Q: The target is a tail tube protein, possibly a single domain of it, with this sequence: MELSRGRIGSLKRLFSPLMGLFLWSKTMARAIKFNQTQIKIALGYATQTVTPSKIERTDPRAPVFTSAKHGLATGDVIFLSGTDYSTASGYFSVAVSDENTFTVSRPDFSLLSAADLAKLVYAKAEMSGLCEAKDIDITPFSVDYETVTTNCDEVSREEGTVKAGEGSMNIYWSMDKELHLKLEEMGQNQIATYFQFRQPNGKRVRGYQCTVSEFSYSGEADGNYSGKVGFKFQSLKHDVLLP

The starting design is a 72-residue minibinder: DNFEPDHILTFKLSPDLVFYSDEELIEFLDDVTPFLINQFGLEPDEGGNNYVEAEYDYDTRTLTITRYRKKQ

Where do they meet?

A: The binder's first strand pairs with target S156 to V162, and its second with target G9 to F15. Its helix covers target F141, V143 and Y145, while the loop before the helix approaches target R61, R106 and L236. All structures and effects on binding here are computed, not measured.

Q: Binder K12 makes backbone hydrogen bonds with target G160 and V162, and binder E53 forms a salt bridge with target K12. How does K12E/E53L bind compared with the start?

A: It is predicted to bind about as well, so the start remains the parent sequence. E12 keeps the backbone bonds, while L53 only grazes the target. Strand pairing probably matters more here than that salt bridge.

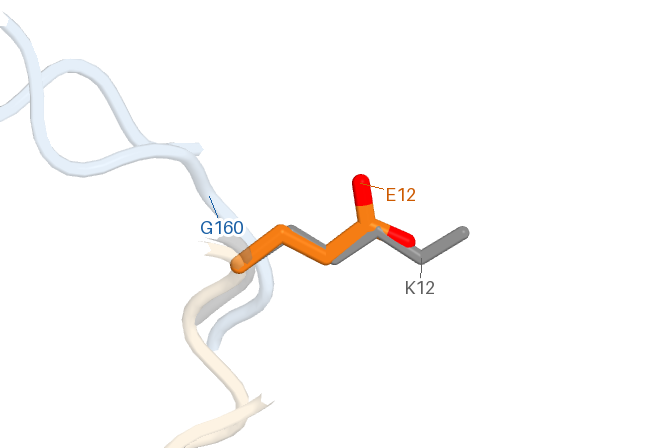
K12E is shown near target G160, with the old side chain gray, the new one orange and target residues blue. Throughout, dashed lines are the polar contacts of just the one model drawn; only those that persist from model to model count as bonds in the text.

Q: Binder S14 bonds to the backbone of target V162 and touches K163. Binder Y20 rests on target R61 and R106, bonding to the latter's backbone. Does S14G/Y20Q weaken or strengthen the grip?

A: It strengthens the predicted grip and becomes the parent sequence. G14 keeps the backbone bond, Q20 hydrogen-bonds to both arginines, and binder D16 gains a bond to target A164. These added polar contacts may explain the gain, though neither replacement is isolated.

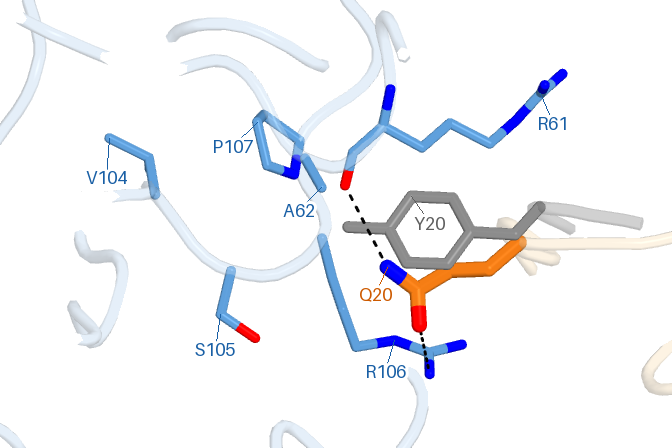
Y20Q is shown with target R61 and R106.

Q: Binder F11 lies against target V143, Y145 and G160 to V162, and binder D30 pairs with target R13. Is F11Y/D30E likely to reinforce the interaction?

A: No, it is likely undermined, and the parent sequence stays. Y11 keeps the same neighbours, but E30 has no stable partner. The lost salt bridge, or a hydroxyl in a largely nonpolar patch, could be responsible.

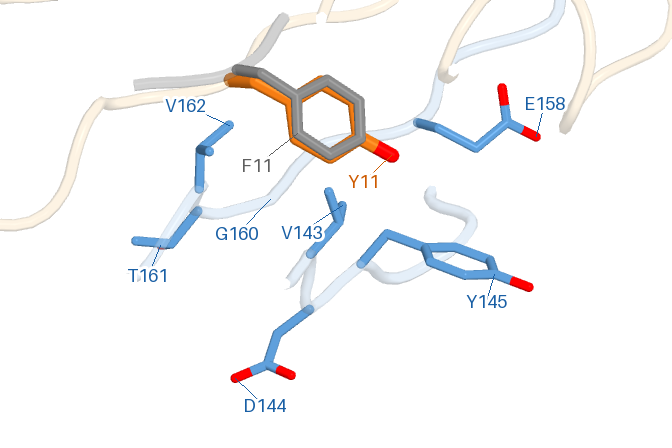
F11Y is shown with target V143, Y145 and V162.

Q: Binder E24 forms a salt bridge with target R106, and binder D57 only brushes target G9 and S10. Does E24A/D57G weaken the interaction?

A: Yes, greatly in the prediction, so neither is kept. A24 loses the bridge, and both new residues hardly reach the target. Glycine may also loosen the second strand, which contacts alone would not reveal.

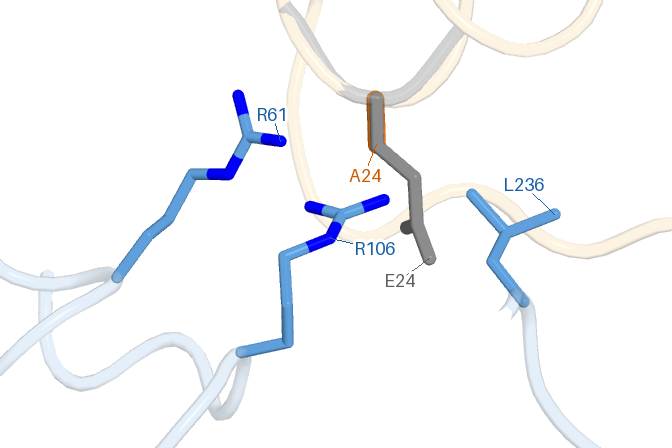
E24A is shown with target R61, R106 and L236, the old binder overlaid on the new pose.

Q: Binder L9 touches target E158, and Q20 bonds to target R61 and R106. Tell me if L9Q/Q20L compromises binding.

A: It doesn't; predicted binding strengthens, making this the parent sequence. Q9 still touches target E158, while L20 turns to target L236. A polar residue beside the acid and a leucine against a leucine are both plausible matches. Binder E24 loses its bridge to target R106 here too, so that bridge seems dispensable.

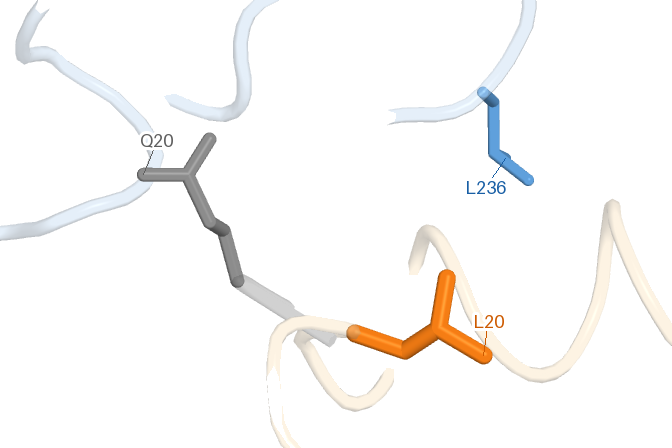
Q20L is shown with target L236, the old binder overlaid on the new pose.

Q: Binder L36 sits against target V143, and binder E46 skims target P17. How does L36P/E46L affect recognition?

A: Predicted recognition suffers badly, with no reliable binding pose, and the design is dropped. Proline probably disrupts the helix, since it lacks a backbone amide hydrogen, but L46 may contribute.

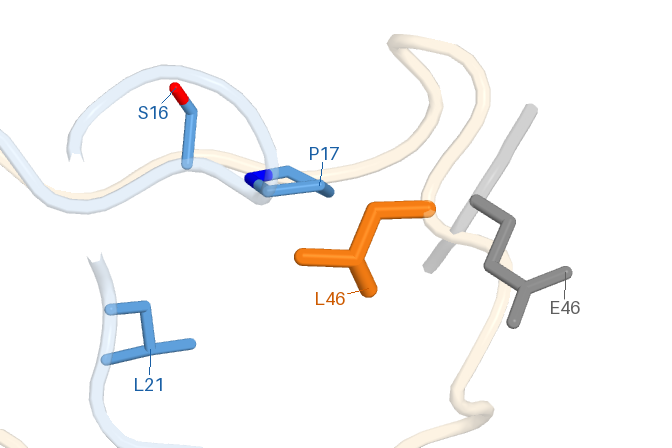
E46L is shown near target S16 and P17, the variant overlaid on the earlier pose.

Q: Binder E55 hydrogen-bonds to target S10 and touches target K12. Binder Y58 covers target R7, S10 and L11 and pairs with the G9 backbone. How does E55T/Y58D compare with the parent sequence?

A: It is predicted to bind far more weakly and is set aside. T55 loses the bond to target S10. D58 keeps the backbone pairing and gains a salt bridge to target R5, which apparently cannot offset the combined losses.

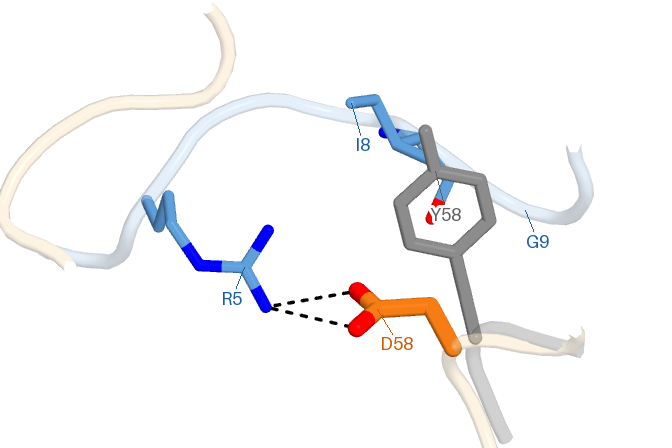
Y58D is shown with target R5, I8 and G9, the old binder overlaid on the new pose.

Q: Binder I26 now leans on target R5, and E53 pairs with target K12. Does I26E/E53K weaken or strengthen the grip?

A: It sharply weakens the predicted grip, so the parent sequence stands. Neither new residue holds a target contact. Position 26 loses a hydrophobic side chain, and K53 may be repelled by this basic stretch of target.

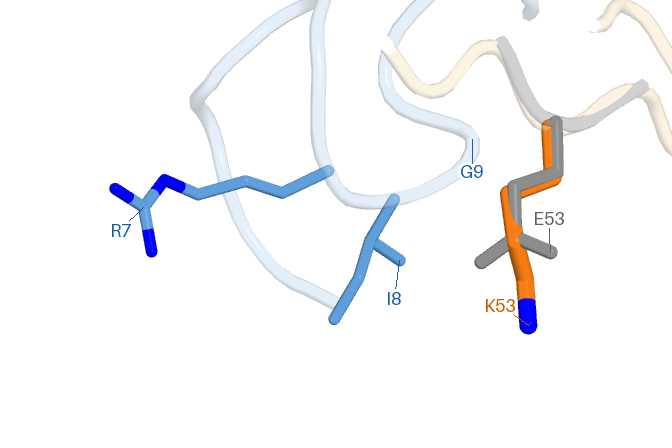
E53K is shown with target R7, I8 and G9, the old binder overlaid on the new pose.

Q: Binder G14 bonds to the backbone of target V162, and Y58 still covers target R7, S10 and L11. Is G14S/Y58T likely to reinforce the interaction?

A: Yes, it is likely reinforced, and this becomes the parent sequence. The restored S14 touches target K163 again. T58 rests on target I8 and bonds to the G9 backbone through both main chain and side chain. That extra bond may secure the end of the strand, although S14 could share the credit.

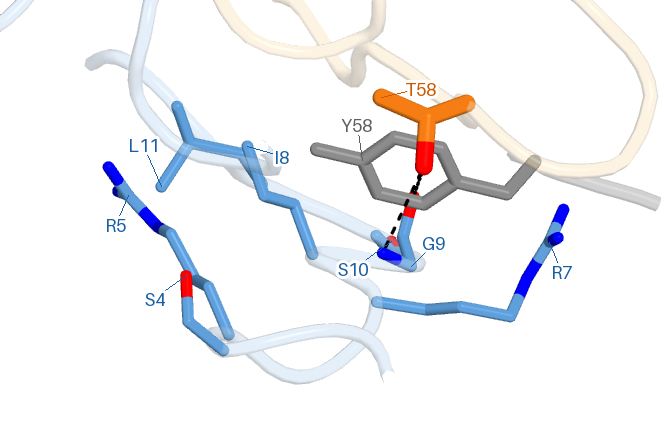
Y58T is shown with target I8, G9 and their neighbours.

Q: Binder F19 lies on target Q234 and S235, and D30 pairs with target R13. Does F19T/D30Y weaken the interaction?

A: Yes, severely in the prediction; no dependable pose emerges, and both are discarded. Removing an aromatic contact and a salt bridge together may deprive the binder of separate anchors.

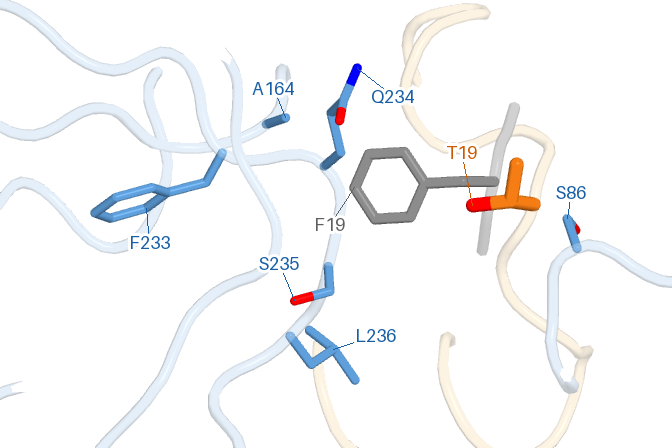
F19T is shown near target Q234, S235 and L236.

Q: Binder S14 contacts target V162 and K163, and binder F35 sits on target F141. Tell me if S14A/F35W compromises binding.

A: Yes, predicted binding is heavily compromised, and the parent sequence is retained. A14 keeps its contacts and W35 adds target V143, but binder Q9 and D16 lose hydrogen bonds to target E158 and A164. The larger ring may nudge the interface out of place, though the local contacts don't explain the drop.

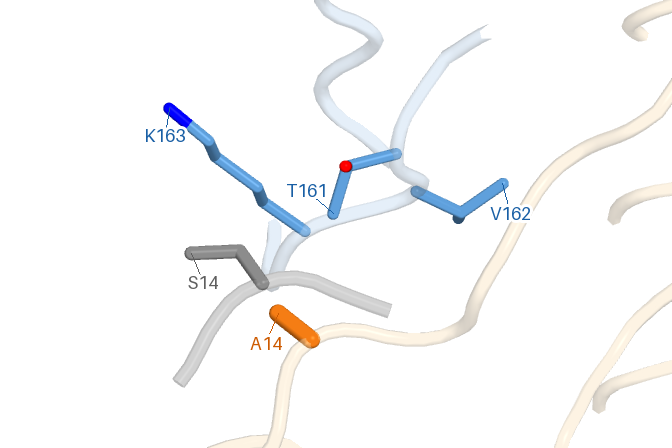
S14A is shown with target T161, V162 and K163.

Q: Binder F28 nestles among target F141, V162 and L236, and E55 contacts target S10 and K12. What does F28W/E55R do to recognition?

A: Predicted recognition suffers greatly, so neither carries forward. W28 keeps the same partners, but binder L17 loses target V162, perhaps through crowding. R55 has no lasting contact, and its charge probably sits poorly beside target K12.

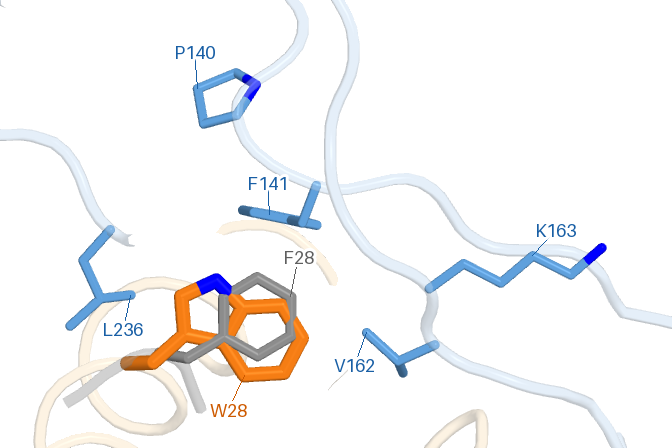
F28W is shown with target F141, V162 and L236.

Q: Binder L17 touches target V162, K163 and A164, and F28 shares V162. How does L17V/F28L compare with the parent sequence?

A: It is predicted to bind much more weakly and is not adopted. Both smaller side chains lose target V162 while keeping their other partners, which suggests an underfilled hydrophobic cluster.

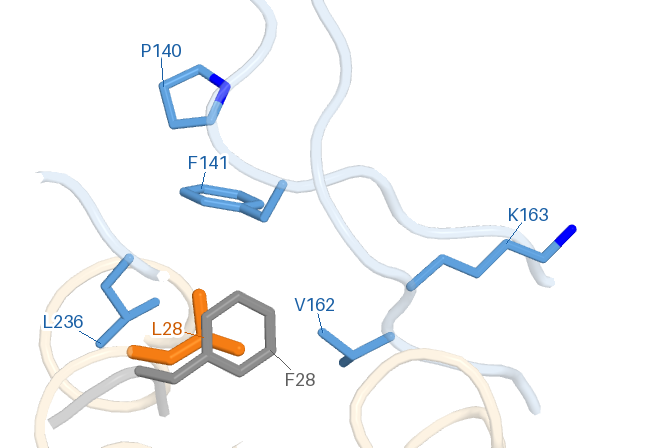
F28L is shown with target F141, V162 and L236.

Q: Binder L20 rests on target L236, and E53 lies against target K12. Does L20K/E53A weaken or strengthen the grip?

A: It weakens the predicted grip drastically, leaving no trustworthy pose, so the parent sequence holds. Position 53 has tolerated losing its charge before, which casts suspicion on K20, a positive charge near target R61 and R106. Alanine could also be too small.

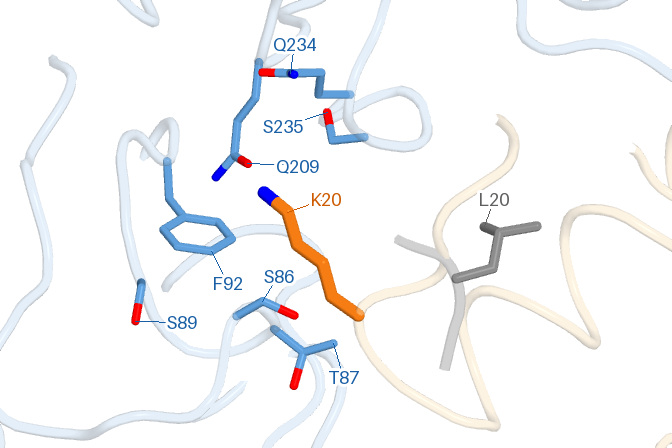
L20K is shown near target S86, Q234 and S235, the variant overlaid on the earlier pose.

Q: Binder L17 contacts target V162 to A164, and binder S21 hydrogen-bonds to target D108. Is L17I/S21A likely to reinforce the interaction?

A: No, it is likely undermined severely, with no convincing pose, and is dropped. Like valine, isoleucine branches close to the backbone and may fit poorly here. Alanine also removes the hydroxyl that bonds to target D108.

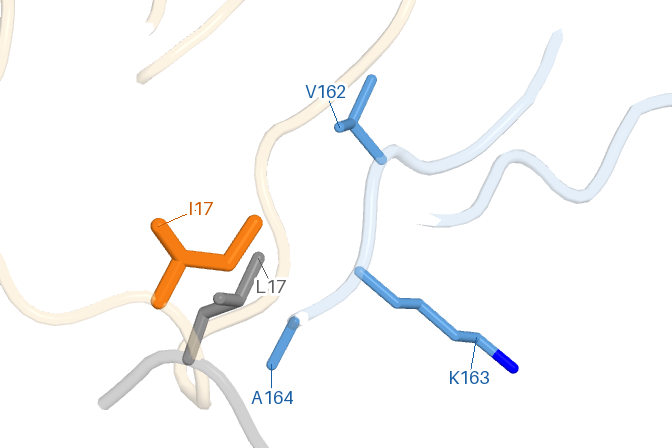
L17I is shown with target V162, K163 and A164.

Q: Binder H7 touches target S156 and hydrogen-bonds to E158. Binder F11 spans target V143, Y145, G160 and V162. Does H7F/F11L weaken the interaction?

A: Yes, by a wide predicted margin, so the parent sequence is unchanged. F7 keeps its neighbours but cannot make the hydrogen bond, and L11 no longer reaches target Y145. Either loss could loosen the first strand.

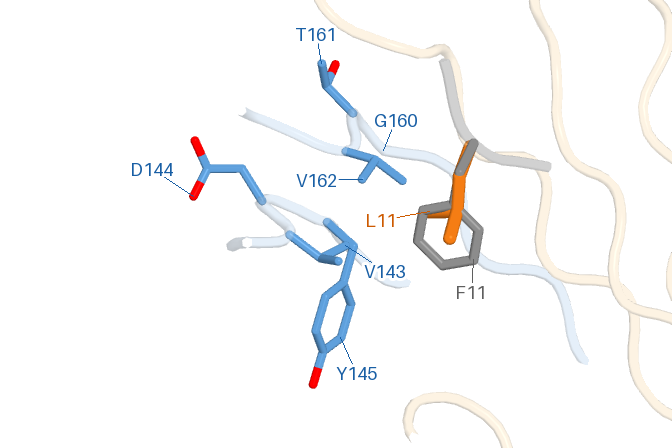
F11L is shown with target V143, Y145 and V162.

Q: Binder V52 rests on target F15 and pairs with its backbone, while E53 touches target K12. Tell me if V52Y/E53D compromises binding.

A: Yes, predicted binding is compromised, and the design is not kept. The pose shifts: Y52 meets target L11, D53 pairs with target R7, and binder D30 loses target R13. Tyrosine may be too bulky to preserve the strand's alignment.

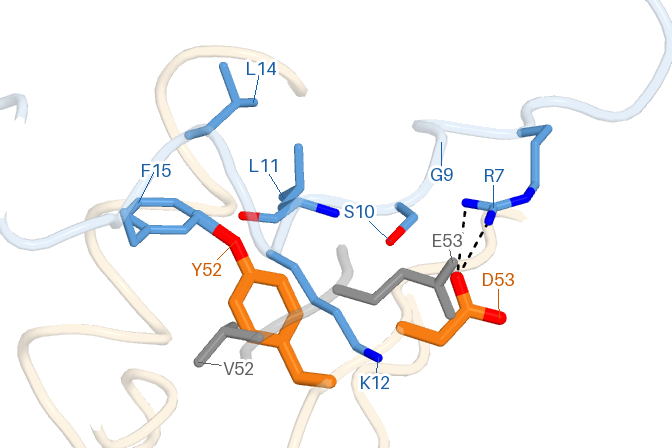
V52Y/E53D is shown with target R7, L11, K12 and F15.

Q: Which design is best overall?

A: The parent sequence carrying L9Q/Y20L/Y58T, with position 14 back to serine. It has a confidently modelled interface and is predicted to bind far better than the start: DNFEPDHIQTFKLSPDLVFLSDEELIEFLDDVTPFLINQFGLEPDEGGNNYVEAEYDTDTRTLTITRYRKKQ

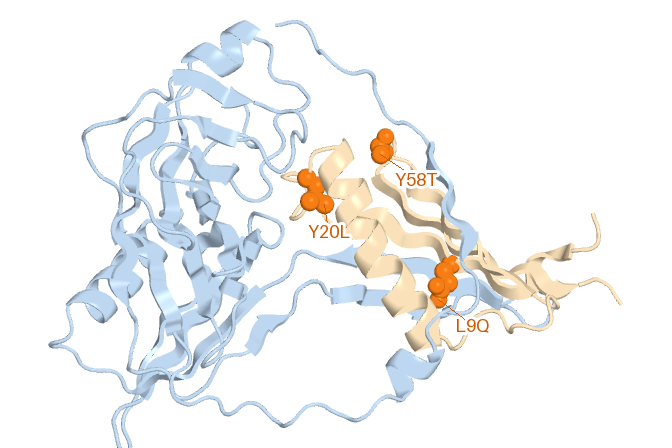
The final complex shows the target in pale blue, the binder in pale orange and side chains that differ from the start as orange spheres.

Q: What does this target want from a binder?

A: The predictions favor backbone pairing on both sides, from binder positions 6 to 14 along target S156 to V162, and from 52 to 58 along target G9 to F15. They favor closely fitted hydrophobic side chains: binder F11, L17 and F28 around target V162, F35 on target F141, L36 on target V143, L20 on target L236 and V52 on target F15, with F19 against target Q234.

Favored polar partners are binder H7 and Q9 for target E158, S21 for target D108, D30 for target R13, E55 for target S10 and T58 for the target G9 backbone.

The predictions disfavor resizing the hydrophobic anchors, putting positive charges at binder positions 20, 53 or 55, and placing proline in the helix or glycine in the second strand. Because the replacements come in pairs, each single-position preference remains an inference.